Interviewer: The target is acyl-CoA thioesterase: MDRQTAFGRQRERFLVSTDLTPRRAADSTTVLSVVMELVHANNAGYVHGGTIMRLVDTAAGIAAIKHARRRVVTVAMDDMSFLAPVYIGDLVTVRAMVNDAHRTSMEIGVRVDVETVPSGETRHVASAHLVFVGLDENGKPTRVPPVIAESDDEKRRQAQARIRREQRLVRKRALGEAASEAR

The starting minibinder is: GEEEAARKQRLAQQIAAQIFLDRLFILVSEVMKDHDDDDDLSAEQIAQLRQNARTLLGEFETMESEALEELN

The two are predicted to dock like this:
Amino acid sequence: MDRQTAFGRQRERFLVSTDLTPRRAADSTTVLSVVMELVHANNAGYVHGGTIMRLVDTAAGIAAIKHARRRVVTVAMDDMSFLAPVYIGDLVTVRAMVNDAHRTSMEIGVRVDVETVPSGETRHVASAHLVFVGLDENGKPTRVPPVIAESDDEKRRQAQARIRREQRLVRKRALGEAASEAR
Amino acid sequence: GEEEAARKQRLAQQIAAQIFLDRLFILVSEVMKDHDDDDDLSAEQIAQLRQNARTLLGEFETMESEALEELN
Repeated sequence: MDRQTAFGRQRERFLVSTDLTPRRAADSTTVLSVVMELVHANNAGYVHGGTIMRLVDTAAGIAAIKHARRRVVTVAMDDMSFLAPVYIGDLVTVRAMVNDAHRTSMEIGVRVDVETVPSGETRHVASAHLVFVGLDENGKPTRVPPVIAESDDEKRRQAQARIRREQRLVRKRALGEAASEAR
Repeated sequence: GEEEAARKQRLAQQIAAQIFLDRLFILVSEVMKDHDDDDDLSAEQIAQLRQNARTLLGEFETMESEALEELN
């Protein structure tokens, strides 16, 4: 976007700023598949949790970008579960989709599955919920479209996302109160 | 055995994840102060959030290794 004329800049901002038509949660679906290699693992042959977390953040960021059509930044991770080990040679598949959006923020749900390549056996190894904020060209928060939850599962995930956000806000308030009392 | 080592590895990762989540929450809260994720954060606040997350994620393997050592 190096060609920025008055009309081009205004048209770009108009499309981004006013294109707040709600988007289907399913349209944000992101799938990444990566085979785990030696560089991803510790000396005992287990894949580092940090490798999985980076893939989770990447997949979630892509889902957020698909929803917002903006650059994004991670501002929270509400939970993260590691349910089974991952080994060199495993095919890791990370699936992400937007659960809900507020004014400038979005919650993305992420599921990580692993396939043992010779057998084709799969297992669920991790999950997470991440929060992203959409950014304008100046790096400041900008509005994002609302989410259309269509299936019963999508509606449930949206309702749960709203609960997680409320819990995060309550926890932040409590942290602020504890800091004031310690003074 | 091998099953016990795998169980310890998974548990170490879960412990590290909890430490990471707690630290990230504190760092984000300090940068955002009275603001939430829907408020108008400054570009400086956004840059600090991004940098803090990068730094903390870079430390995850250390958290994981330390948790595993505690389990042994």

Designer: All structures and effects here come from comparing computed predictions, not from measurements.

Interviewer: The first round is Ala6→Glu, where the binder's first helix meets target Tyr46. What consequence does it have?

Designer: Essentially none for predicted binding. Glu6 keeps the backbone hydrogen bond to Tyr46 and adds a bond to target Tyr87, perhaps offset by binder Arg10 leaving target Phe82.

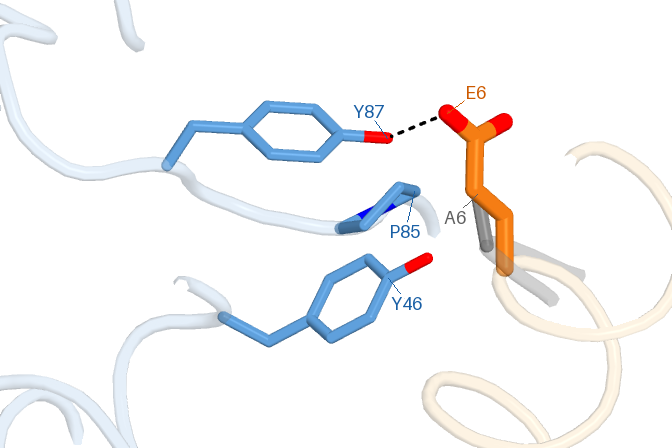
Ala6→Glu, old side chain gray and new orange, with target Tyr46, Pro85 and Tyr87 in blue. Only one of the repeated predictions is pictured each time, with dashes for its possible hydrogen bonds; the description keeps to bonds found in a majority of the models.

Interviewer: What is the net effect of Ala6→Leu + Met32→Ser, where Met32 only grazes target Lys172?

Designer: A large predicted loss. Leu6 reaches target Pro85 and Tyr87 but loses the backbone bond to Tyr46, while Ser32 still grazes Lys172. The lost bond may matter, though either change could be responsible.

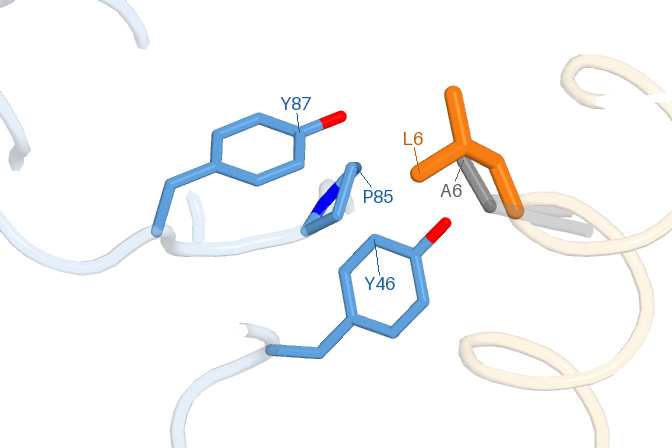
Ala6→Leu with target Tyr46, Pro85 and Tyr87.

Interviewer: Binder Asp40 pairs with target Arg103, and Phe60 covers target Gly49, Gly50, Met53 and Phe82. How would Asp40→Trp + Phe60→Ser alter the interaction?

Designer: It would weaken it greatly in the model, leaving no reliable placement. Removing a well-seated ring is a plausible cause, but the salt-bridging acid goes too.

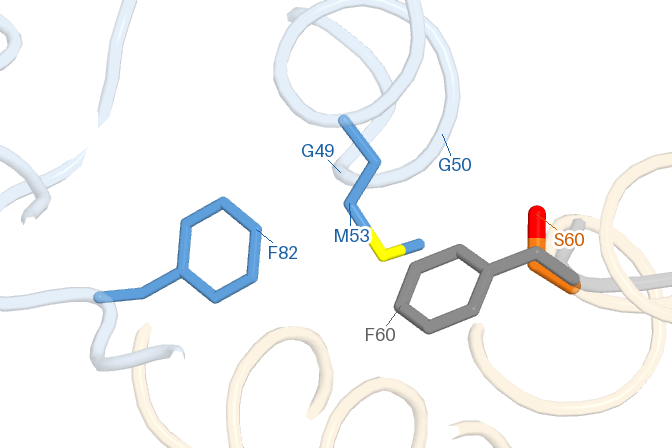
Phe60→Ser with target Gly49, Gly50, Met53 and Phe82.

Interviewer: Arg50, in the binder's second helix, rests on target Val73. What does Arg50→Met do?

Designer: Predicted binding becomes weaker. Methionine rests on the same valine, so the contacts don't explain it.

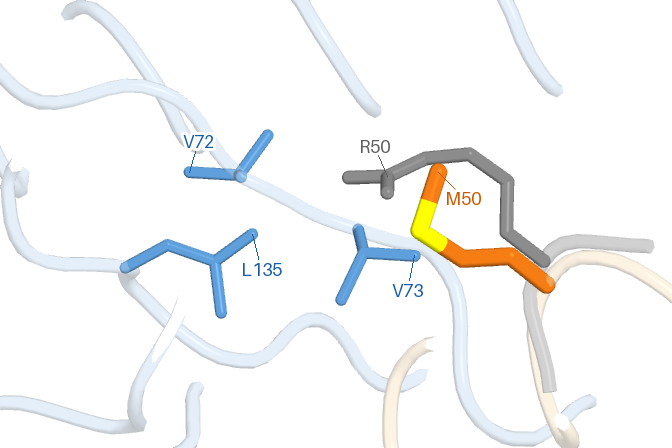
Arg50→Met with target Val72, Val73 and Leu135.

Interviewer: Binder Phe25 lies against target Arg168, Arg171, Lys172 and Leu175, while Asp39 brushes target Arg103 and Pro141. What is the net effect of Phe25→Ser + Asp39→Thr?

Designer: A large loss in modelled binding. Both new residues hardly reach the target. Serine probably cannot replace a ring spread across those long side chains, although that change isn't isolated.

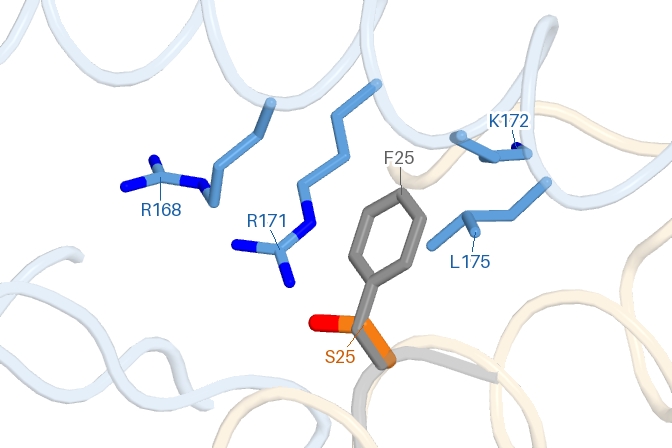
Phe25→Ser with target Arg168, Arg171, Lys172 and Leu175.

Interviewer: Binder Leu24 sits on target Ala76 and Met77. How would Leu24→Thr affect the interaction?

Designer: It is expected to weaken it. Threonine only skims Met77, and seems too short and polar to cover this greasy stretch of strand.

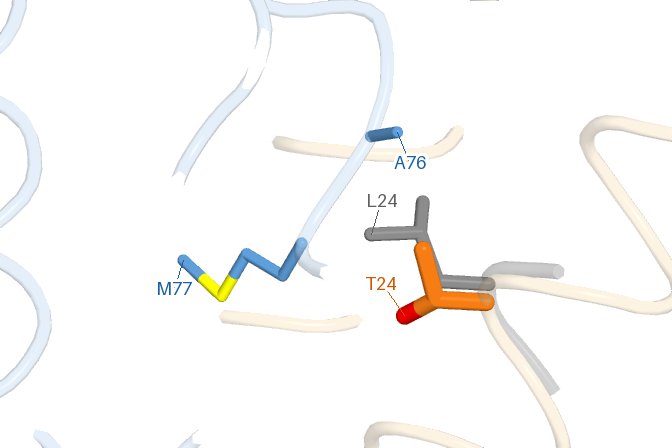
Leu24→Thr with target Ala76 and Met77.

Interviewer: Binder Glu64 touches target His48 and hydrogen-bonds to the Gly49 backbone. What follows from Glu64→Lys?

Designer: Predicted binding becomes much weaker, and the binder's position is uncertain. Glutamate can accept a hydrogen bond from a backbone amide and lysine's side chain cannot, which may be why.

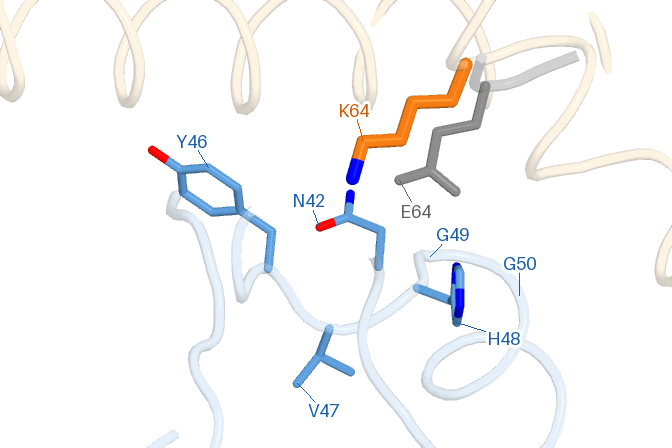
Glu64→Lys with target His48, Gly49 and Gly50.

Interviewer: Binder Leu57 leans on target Met53 and Arg54. What is the net result of Leu57→Lys?

Designer: A predicted loss. Lysine keeps Met53 and forms a salt bridge with target Asp57, but leaves Arg54. The pairing may not repay the cost of partly burying a charge.

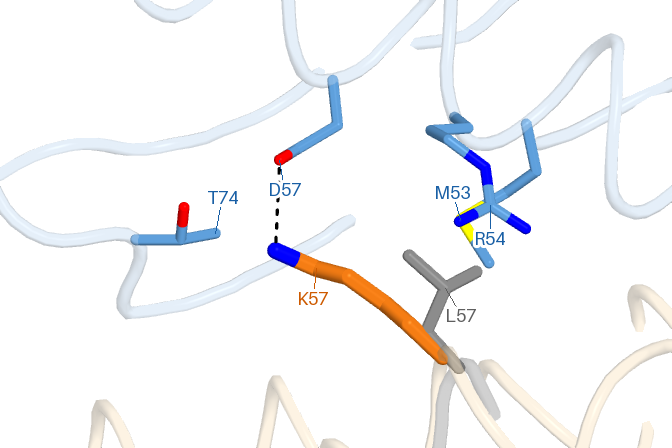
Leu57→Lys with target Met53, Arg54 and Asp57.

Interviewer: Next is Arg10→Leu + Arg50→Ser. Arg10 lies along target Phe82, Leu83 and Ala84, bonding to the Phe82 backbone, and Arg50 meets target Val73. How would the interaction respond?

Designer: It is predicted to strengthen, and this becomes the baseline. Leu10 keeps the packing without the hydrogen bond, and Ser50 still meets Val73. Leucine may suit that nonpolar patch better, but neither change can be credited alone.

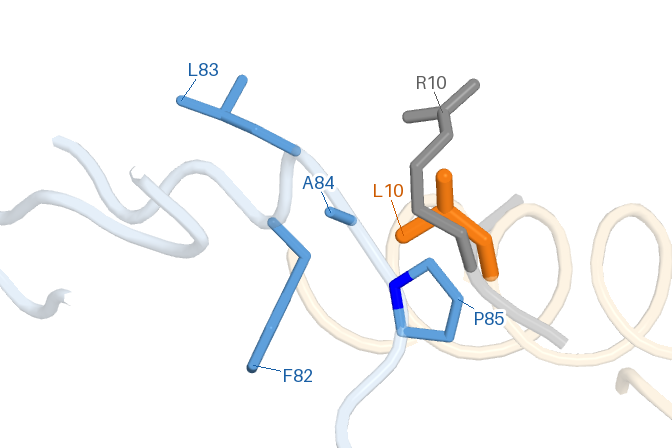
Arg10→Leu with target Phe82, Leu83 and Ala84.

Interviewer: Asp39, in the binder's loop, scarcely reaches target Arg103 and Pro141. What consequence does Asp39→Ala have?

Designer: Modelled binding becomes stronger, so it is carried forward. Ala39 settles against target Arg103 and Thr104, its backbone bonding to Thr104, while binder Asp36 trades target Arg165 for Lys172 and Arg173. Removing the acid may let the loop reseat.

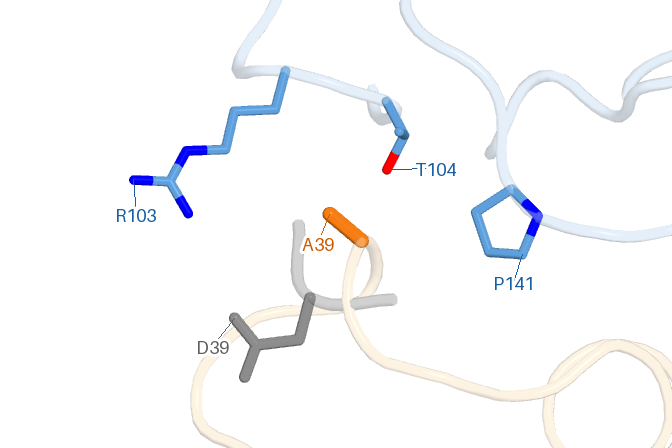
Asp39→Ala with target Arg103, Thr104 and Pro141.

Interviewer: Binder Ala5 grazes target Tyr46, and Met32 now bonds through its backbone to target Lys172. What is the net effect of Ala5→Ile + Met32→Arg?

Designer: A large predicted loss. Ile5 rests on Tyr46, but Arg32 brings positive charge near Lys172, and binder Asp36 loses its new salt bridges. Repulsion is plausible, though Ile5 may contribute.

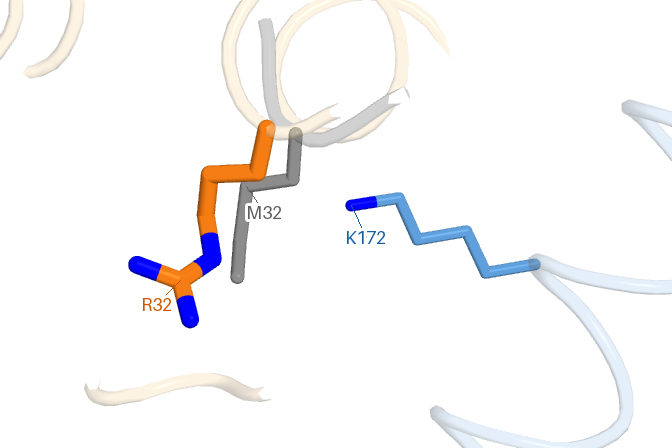
Met32→Arg with target Lys172.

Interviewer: Back at target Ala76 and Met77, how would Leu24→Arg alter the interaction?

Designer: The prediction is that it would weaken it, although arginine keeps both contacts and hydrogen-bonds to target Thr74. Together with the threonine result, this suggests the position needs nonpolar character as well as reach.

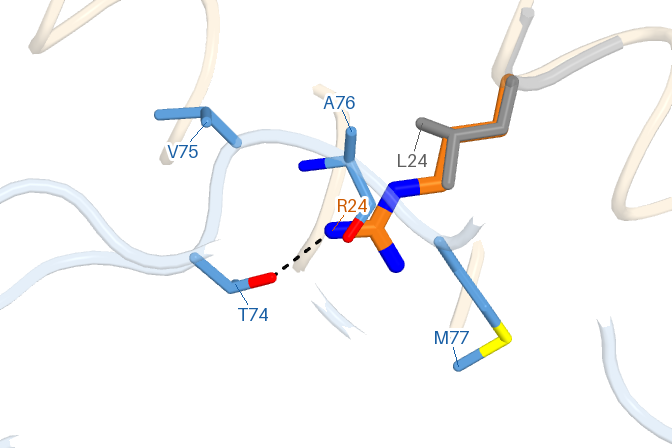
Leu24→Arg with target Thr74, Ala76 and Met77.

Interviewer: Binder Asp38 bonds to target Thr104 and Ser105 and touches Val133. Binder Glu61 meets target His48 and pairs with Arg54. What does Asp38→Phe + Glu61→Gln do?

Designer: Predicted binding becomes stronger, and both join the baseline. Phe38 nestles against target Val75, Val131, Val133 and Arg168, while Gln61 swaps the salt bridge for a hydrogen bond to His48. Shielding those valines from water could explain the gain, but glutamine may share in it.

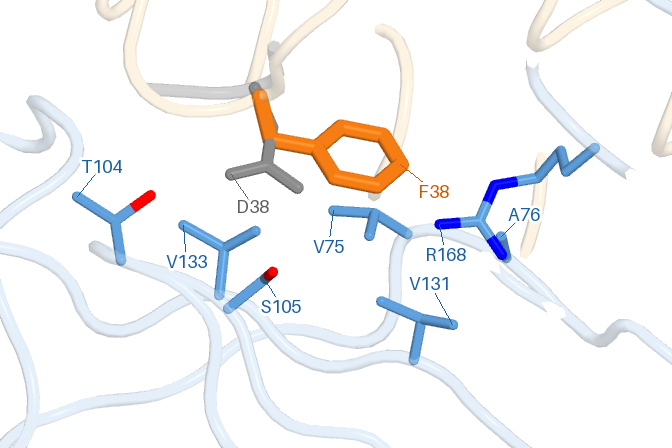
Asp38→Phe with target Val75, Val131, Val133 and Arg168.

Interviewer: Binder Gln9 bonds to target Asn42 and rests on Tyr46, while binder Leu41 skims target Pro141. What is the net effect of Gln9→His + Leu41→Met?

Designer: No net effect is predicted, so the baseline stays. His9 keeps Tyr46 and Met41 remains peripheral. The Asn42 bond disappears, suggesting it contributes little.

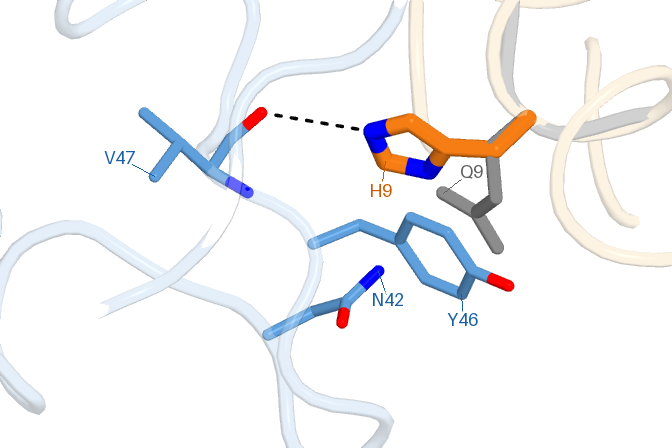
Gln9→His with target Asn42, Tyr46 and Val47.

Interviewer: Binder His35 and Ala39 bond through their backbones to target Lys172 and Thr104, respectively. How would His35→Tyr + Ala39→His affect the interaction?

Designer: It likely wouldn't, according to the model. Both bonds persist, presumably because they need no particular side chain. Position 39 apparently doesn't have to be small.

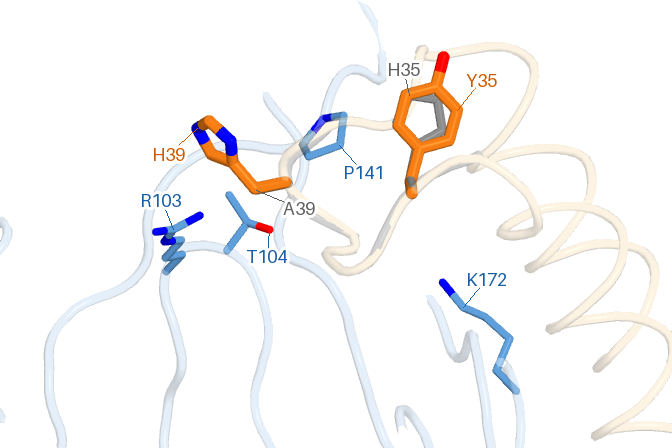
His35→Tyr + Ala39→His with target Arg103, Thr104 and Lys172.

Interviewer: Binder Ser29 lightly contacts target Lys172 and Leu175, and Asp36 pairs with target Lys172 and Arg173. What follows from Ser29→Glu + Asp36→Glu?

Designer: Computed binding is about unchanged. Glu29 takes over the Lys172 salt bridge and Glu36 keeps Arg173, so the charge pairs seem merely redistributed.

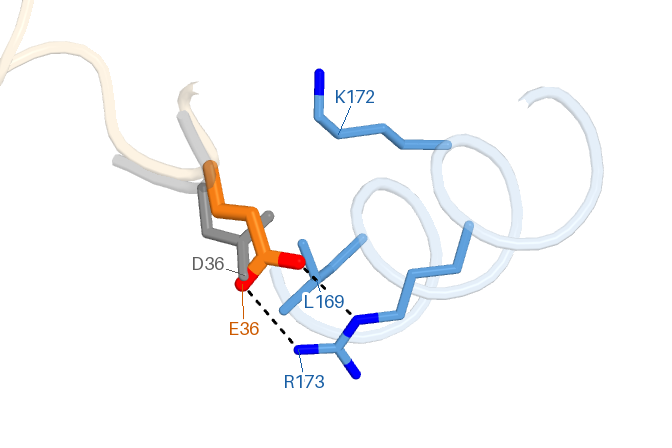
Asp36→Glu with target Leu169, Lys172 and Arg173.

Interviewer: Binder Ala6 still meets target Tyr46, and Gln14 bonds to the backbone of target Phe82. What is the net result of Ala6→Tyr + Gln14→Tyr?

Designer: No clear predicted effect. Tyr6 retains the backbone bond to Tyr46 and reaches target Pro85, while Tyr14 finds no lasting partner. Extra packing around the proline may balance the lost contacts.

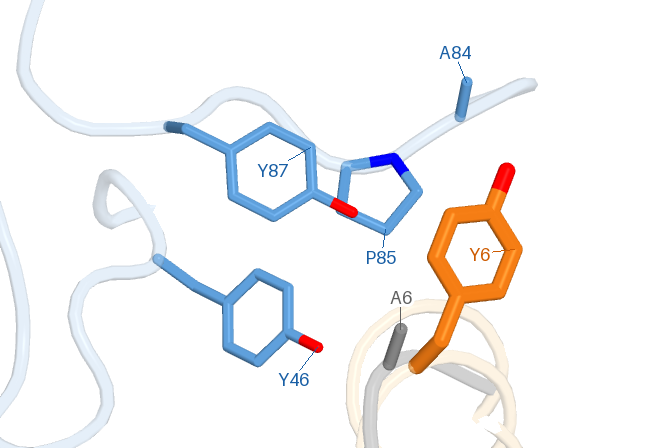
Ala6→Tyr with target Tyr46, Pro85 and Tyr87.

Interviewer: How would Ser29→Tyr, at the fringe of target Lys172 and Leu175, alter the interaction?

Designer: It isn't expected to. Tyrosine lies against both and target Gly176, but this edge may be too exposed for added contact to help.

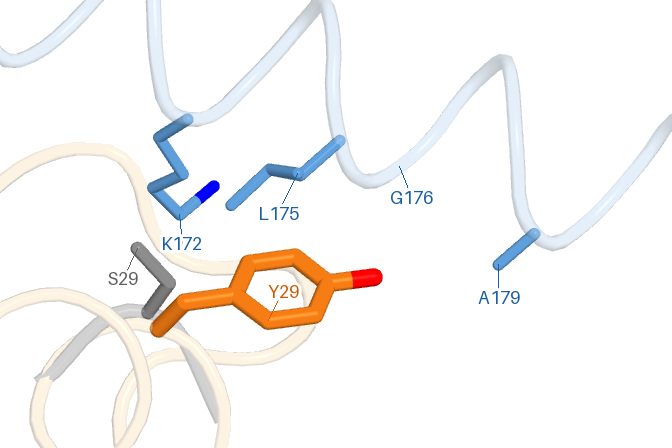
Ser29→Tyr with target Lys172, Leu175 and Gly176.

Interviewer: Which design is best overall?

Designer: The one carrying Arg10→Leu + Asp38→Phe + Asp39→Ala + Arg50→Ser + Glu61→Gln. It ranks far above the start, with a confidently predicted interface: GEEEAARKQLLAQQIAAQIFLDRLFILVSEVMKDHDDFADLSAEQIAQLSQNARTLLGEFQTMESEALEELN

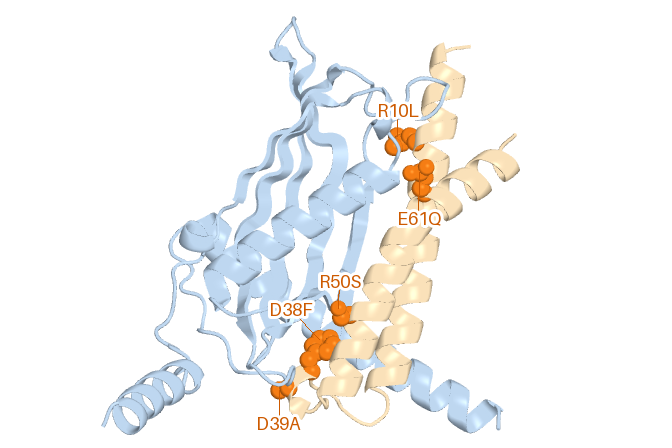
The final complex, target pale blue and binder pale orange, with side chains that differ from the start as orange spheres.

Interviewer: What does this target want from a binder?

Designer: The predictions favor nonpolar side chains on its nonpolar patches. Single changes support binder Leu24 on target Ala76 and Met77, and binder Leu57 on target Met53. Paired changes point, less firmly, to leucine at binder position 10 and phenylalanines at 25, 38 and 60, covering the target's basic helix, valine cluster and Gly49 region, respectively.

They also favor an acid at binder position 64, facing the target's glycine backbone, and an uncharged residue at 39. Binder positions 9, 29, 35 and 41 appear tolerant. The things to avoid are polar replacements for Leu24 or Leu57, even when they add a bond, lysine at 64, and probably shrinking the rings or placing positive charge beside target Lys172.